Side-chain substitutions in a minibinder against a DUF493 protein

The target is a DUF493 domain-containing protein from Flavobacteriia.

Target sequence: MTNISQKSNDFYKRFEIQLKESQNWPGSYIFKFIIKNNSKDLDKLKMILSNYKGDLNVKSSDKGNYKSISFESFVISPSEVIDIYKRVSSLDNIISL

Starting binder sequence: QSKEELRFELKRNAGEIVLNNEDKFVDKAHAELGDEIGKDDLRDLLEDYFAWVRRREAEKEAQ

Structure prediction before any mutation:
């Protein structure tokens, strides 16, 4: 159990460093999430994202099997980006890009 | 390698991949999602992300 959490934290720490190096902060960042078309998963994702200022756009795949959620937000720091990914990762069946 | 690790690797390299070949990014993401979603549909779902990546990379080059 702890090994999986430690692996995820190690990856997030490296990602945080890359974020610091990739742009200035505060700054704009876009989150992209993909879910199977399931209204409960979409509602849960929207609930988490509602705690942050940003522009949310939802698009469905042609066959309707998947939804894509884009969330463009003005983010204070790389740590806030990581926090958002971590909160979303607590949900099942959501792919964060 | 877990799906989480593959997504982080794809995200880490997104600027280079998207600027050179968006189809490559779509292919890598599609491999993770499987055959339930077509590549053309996936590309359509990612268009705003690609546009955002291109803008950010252009801003870096102007600095």
């Amino acid at each position: 159990m702890t090994n999986i959490s430690q692996k995820s934290n190690d990856f997030y720490k490296r990602f945080e460093i890359q974020l610091k190096e990739s742009q200035n902060w505060p700054g704009s960042y876009i989150f992209k999430f993909i879910i199977k078309n399931n209204s409960k998963d979409l509602d849960k994702l929207k609930m988490i994202l509602s705690n942050y200022k940003g522009d949310l756009n939802v698009k469905s795949s042609d066959k309707g099997n998947y939804k894509s959620i884009s969330f463009e937000s003005f983010v204070i720091s790389p740590s806030e980006v990581i926090d958002i990914y971590k909160r979303v990762s607590s949900l099942d069946n959501i792919i964060s890009l | 390698q877990s799906k989480e690790e593959l997504r982080f690797e794809l995200k880490r390299n997104a600027g280079e991949i998207v600027l050179n070949n968006e189809d490559k990014f779509v292919d890598k993401a599609h491999a993770e999602l499987g055959d339930e979603i077509g590549k053309d549909d996936l590309r359509d779902l990612l268009e705003d992300y690609f546009a955002w990546v291109r803008r950010r990379e252009a801003e870096k080059e102007a600095q």

Every structure and outcome here is a computed prediction, not a laboratory measurement.

1. K60R alters helix 3 of the starting binder, the first incumbent, where Lys60 rests against target Ser22 and hydrogen-bonds to its backbone. With this substitution, the binder is predicted to bind about as strongly. Arg60 finds no lasting partner, which suggests that the Ser22 contact contributes little. Lys60 stays.

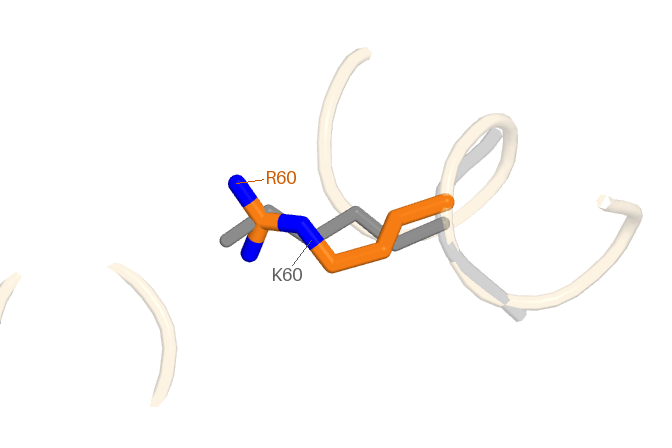
K60R, with the old side chain gray and overlaid on the new pose, the new one orange, and no target residue (otherwise blue) near enough to draw. Throughout, dashed lines are the polar contacts of just the one model drawn; the text counts only contacts that most of the models share.

2. R7E reverses the charge of binder Arg7, which lies in helix 1 against target Ile95. Predicted binding is better than the incumbent's, and R7E is carried forward. Glu7 makes no steady contact itself. Elsewhere, binder Leu33 reaches target Ile34, while hydrogen bonds are both gained and lost. Negative charge may suit this region, but the local contacts do not explain the gain.

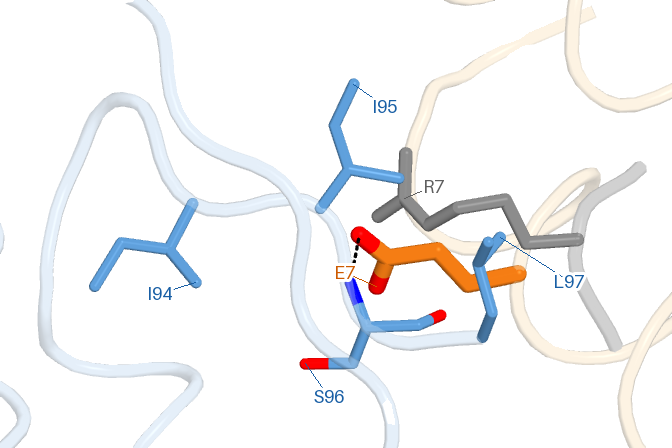
R7E beside target Ile94, Ile95, Ser96 and Leu97.

3. I37R puts a charged side chain in the binder's loop, where Ile37 leans on target Tyr66. In this model, the binder appears no better or worse at binding. Arg37 makes a backbone hydrogen bond with Tyr66 and the pose shifts: binder Phe25 meets target Leu97, while binder Glu36 loses its salt bridge to target Lys36. These changes may cancel. Ile37 stays.

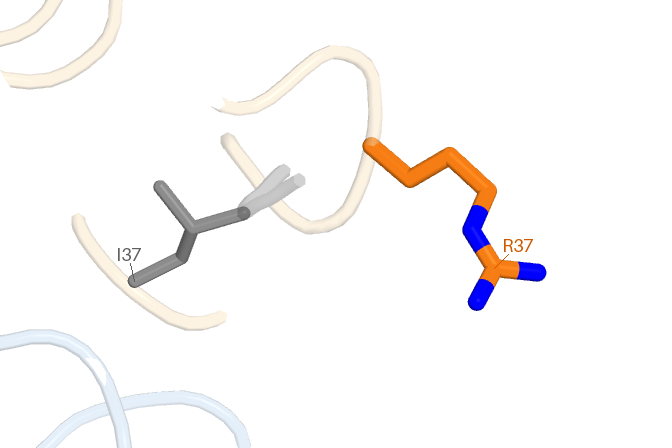
I37R, with the old binder overlaid on the new pose and no target residue within drawing range.

4. D44E lengthens binder Asp44 in helix 3, which has a backbone hydrogen bond with target Lys59 and sits near the like charge of target Asp62. The variant is predicted to bind less strongly and is dropped. Glu44 keeps both relationships, but binder Asp41 loses its packing and hydrogen bond with Asp62. The longer acid may be harder to accommodate among these negative charges.

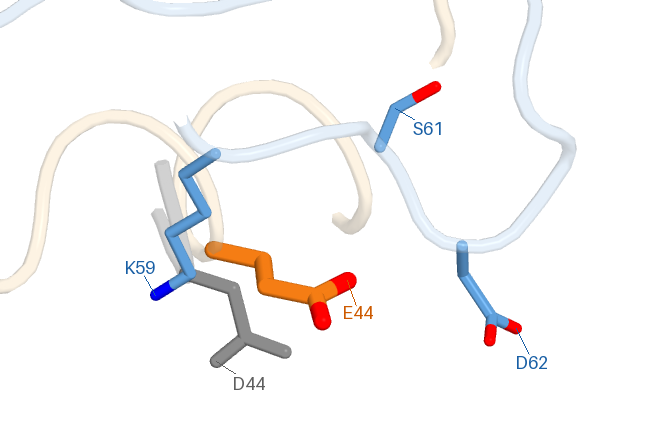
D44E with target Lys59, Ser61 and Asp62.

5. N13Y places an aromatic ring in helix 1, where binder Asn13 has no regular contact with the target. Computed binding is on par with the incumbent's. Tyr13 nestles among target Ile4, Phe11, Phe15, Tyr85 and Leu97 and hydrogen-bonds to the backbone of target Thr2 and Ser96. Why this brings no advantage is unclear, but added contacts alone evidently do not ensure a better design. Asn13 stays.

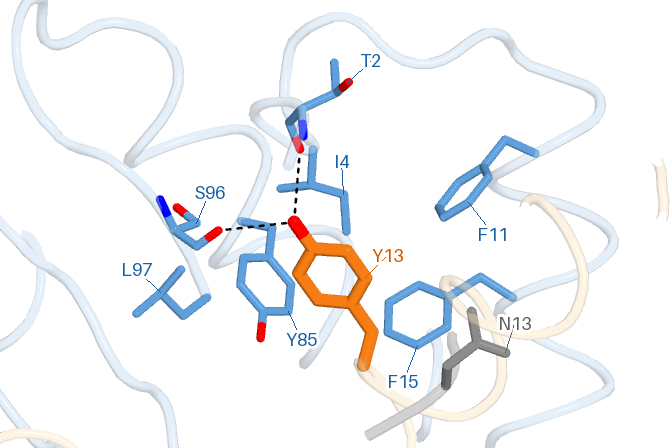
N13Y, with the old binder overlaid on the new pose, among target Ile4, Phe11, Phe15, Tyr85 and Leu97.

6. E5D shortens binder Glu5, a helix 1 residue without a steady partner in the incumbent. The substitution appears to leave modelled binding unchanged. Asp5 is also unengaged and carries the same charge, so the target probably sees little difference. Glu5 is retained.

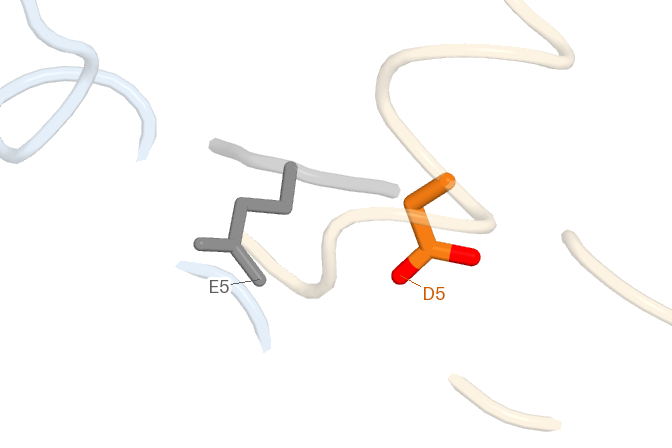
E5D, with the old binder overlaid on the new pose and no target residue close enough to show.

7. A29V enlarges binder Ala29, which sits in helix 2 without engaging the target. The variant is expected to bind more strongly, making R7E+A29V the incumbent. Val29 only grazes target Ile34 and Leu97, but binder Phe25 now packs against Leu97, and binder Phe8 and Lys11 reach target Ser8 and Phe11, respectively. The added hydrophobic bulk may act indirectly, helping to seat helices 1 and 2.

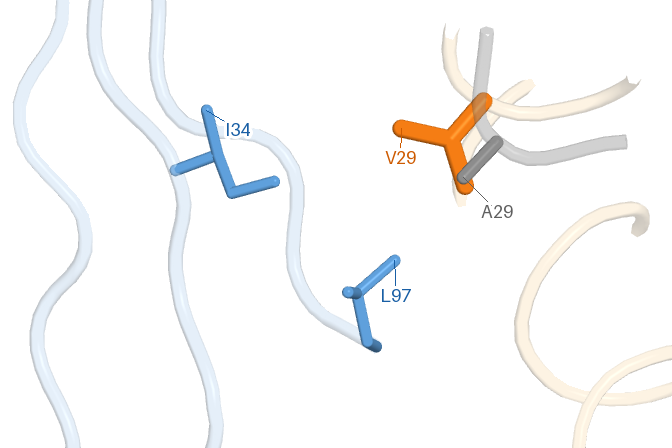
A29V near target Ile34 and Leu97.

8. E7D shortens binder Glu7, which now brushes target Ile94, Ile95 and Ser96. Predicted binding roughly matches the incumbent's. Asp7 gives up these light contacts, suggesting that the shared negative charge matters more than reach. Glu7 stays.

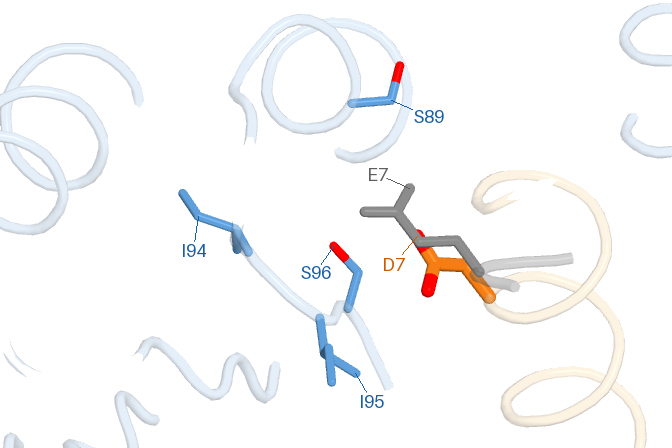
E7D with target Ser89, Ile94, Ile95 and Ser96.

9. R12E reverses the charge of binder Arg12, which lies in helix 1 against target Phe11. In this model, the binder becomes far better at binding, and R7E+A29V+R12E takes over as incumbent. Glu12 still touches Phe11, and adds a salt bridge to target Arg14 and a backbone hydrogen bond with target Gln18. The two arginines lie close together in the starting complex, so the gain probably comes from turning repulsion into attraction.

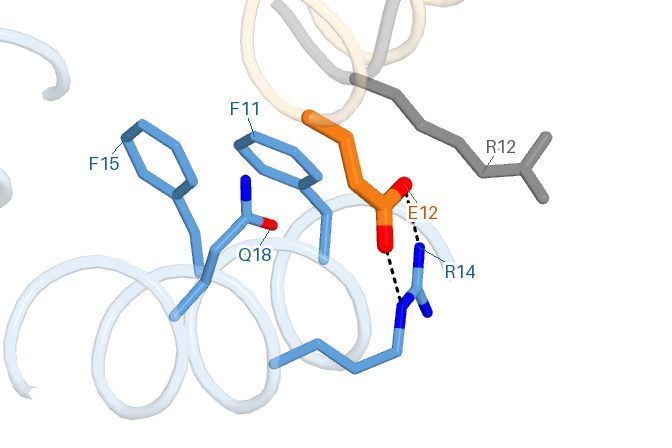
R12E with target Phe11, Arg14, Phe15 and Gln18.

10. K11R replaces binder Lys11 in helix 1, which lies among target Phe11, Phe15, Tyr85 and Leu97 and hydrogen-bonds to target Ser96. The variant is predicted to bind just as strongly. Arg11 preserves these contacts except the one with Phe11. Both side chains offer a long aliphatic stem and a hydrogen-bonding tip, which may be what this site needs. Lys11 stays.

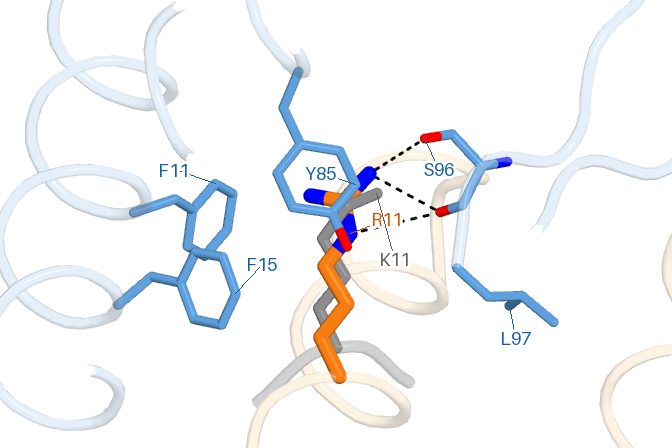
K11R among target Phe11, Phe15, Tyr85, Ser96 and Leu97.

11. E36G removes the side chain of Glu36 in the binder's loop, a residue with a salt bridge to target Lys36 and a backbone hydrogen bond with target Asn65. Computed binding is level with the incumbent's. Gly36 loses the bridge but keeps the backbone bond, and binder Ile37 reaches target Ser61. The charge pair therefore seems dispensable. The incumbent stands.

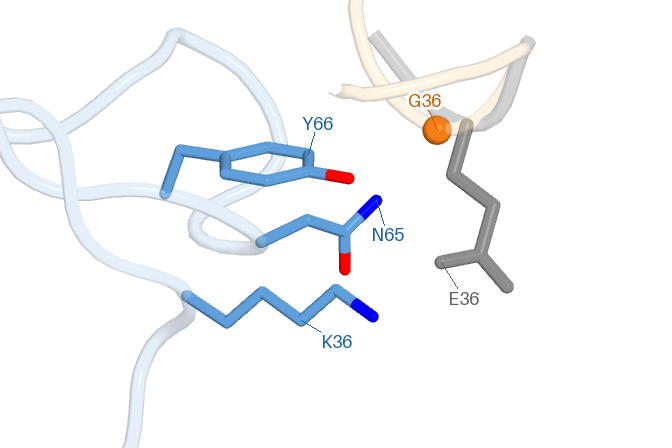
E36G beside target Lys36, Asn65 and Tyr66.

12. F8N puts a small polar residue in place of binder Phe8, whose ring extends from helix 1 to target Ser8, Phe11 and Tyr12. Modelled binding appears neither better nor worse. Asn8 touches only Phe11, so the wider aromatic packing probably contributes less than its appearance suggests. Phe8 is retained.

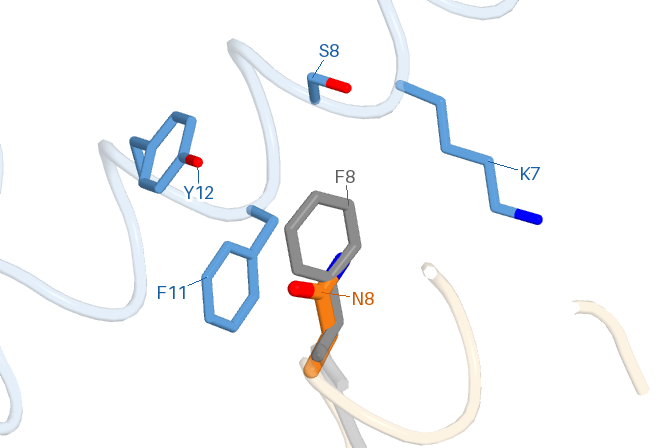
F8N with target Lys7, Ser8, Phe11 and Tyr12.

13. E7Y replaces binder Glu7, which in this incumbent rests on target Ile95 and Ser96 and hydrogen-bonds to the Ser96 backbone. The variant is predicted to bind far less strongly and is discarded. Tyr7 keeps only the Ile95 contact; binder Lys3 also loses its bond to the backbone of target Ile94, and binder Glu32 parts from Ile95. Taken with the arginine and aspartate variants, this suggests that the site prefers a compact acid to a bulky neutral or basic residue.

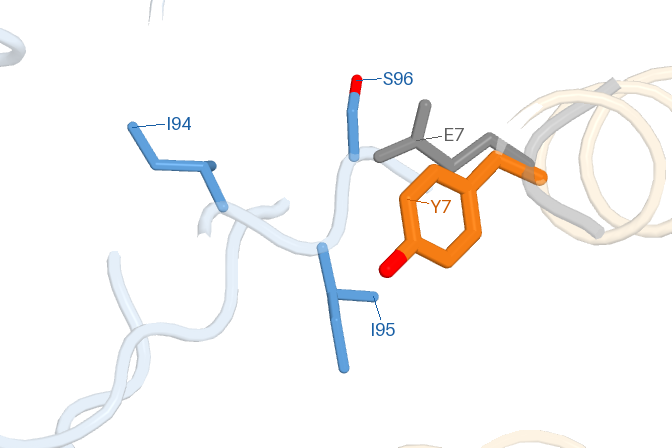
E7Y beside target Ile94, Ile95 and Ser96.

14. R56Q removes the charge of binder Arg56 in helix 3, which touches and hydrogen-bonds to target Gln23. Expected binding is on par with the incumbent's. Gln56 only skims Gln23, while binder Tyr49 gains contact with target Ile30. The lost bond is presumably minor or compensated. Arg56 stays.

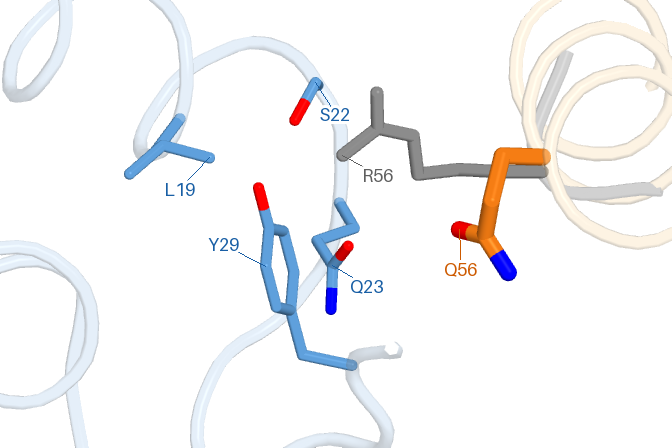
R56Q with target Leu19, Ser22, Gln23 and Tyr29.

15. W52Y substitutes a smaller ring for binder Trp52, which lies in helix 3 against target Tyr29 and Ile30. In this model, binding appears essentially unchanged. Tyr52 loses Tyr29 but still rests on Ile30 and hydrogen-bonds to its backbone, perhaps offsetting the reduced aromatic surface. Trp52 is retained.

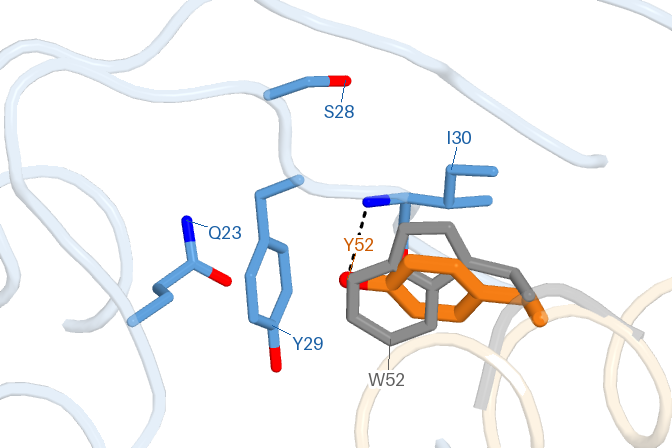
W52Y with target Gln23, Ser28, Tyr29 and Ile30.

16. F8W enlarges the ring of binder Phe8, which contacts target Ser8, Phe11 and Tyr12. The variant is predicted to bind about as strongly. Trp8 keeps Ser8 and Phe11 but trades Tyr12 for target Ile4 and Lys7. Since asparagine fares similarly, the position seems tolerant of size. Phe8 stays.

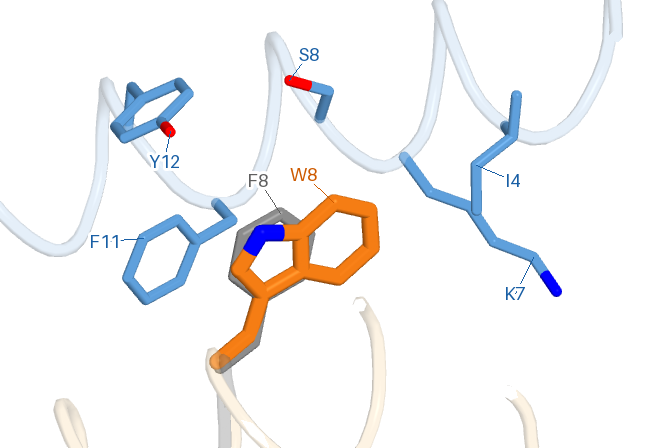
F8W among target Ile4, Lys7, Ser8, Phe11 and Tyr12.

17. E36H replaces binder Glu36, with its salt bridge to target Lys36 and backbone bond with target Asn65. Computed binding is comparable to the incumbent's. His36 loses the bridge, keeps the backbone bond and leans on Asn65. As with glycine, the loop's backbone probably matters more than this side chain. The incumbent stands.

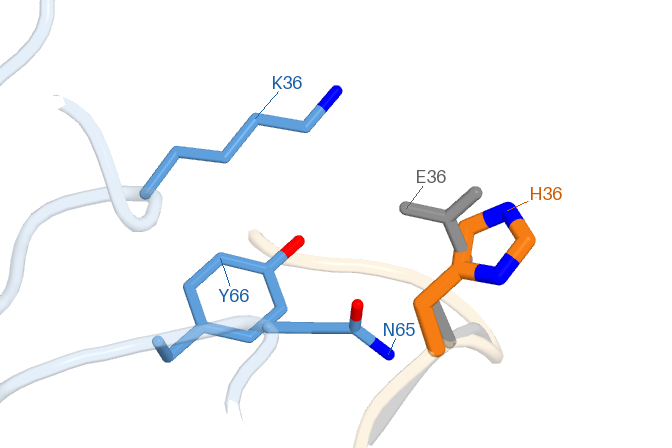
E36H beside target Lys36, Asn65 and Tyr66.

The best design in the series is R7E+A29V+R12E. It has a confidently modelled interface and is predicted to bind far better than the starting binder.

Final binder sequence: QSKEELEFELKENAGEIVLNNEDKFVDKVHAELGDEIGKDDLRDLLEDYFAWVRRREAEKEAQ

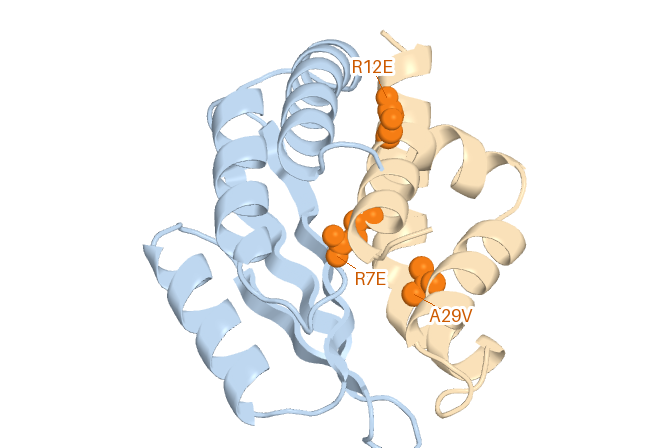
The final complex, with the target pale blue, the binder pale orange and the side chains of R7E+A29V+R12E as orange spheres.

The predictions favor acids at two positions in the binder's first helix: glutamate at 12, paired with target Arg14, and glutamate or aspartate at 7, near target Ile95 and Ser96. Between them, lysine or arginine at 11 lies along target Phe15, Tyr85 and Leu97. In helix 2, valine is preferred to alanine at 29, within a hydrophobic face where binder Phe25 and Leu33 cover target Leu97, Ile34 and Ile95.

Helix 3 completes the modelled interface. Either tryptophan or tyrosine at 52 suits target Ile30. Binder Leu45 lies on target Lys59, Ser61 and Ser68, and binder Asp48 pairs with target Lys32, although no trial tests those two binder positions. Positions 5, 8, 13, 36, 37, 56 and 60 tolerate the substitutions tried without predicted gain. The predictions argue against arginine at binder position 12, arginine or tyrosine at 7, and a longer acid at 44 beside target Asp62.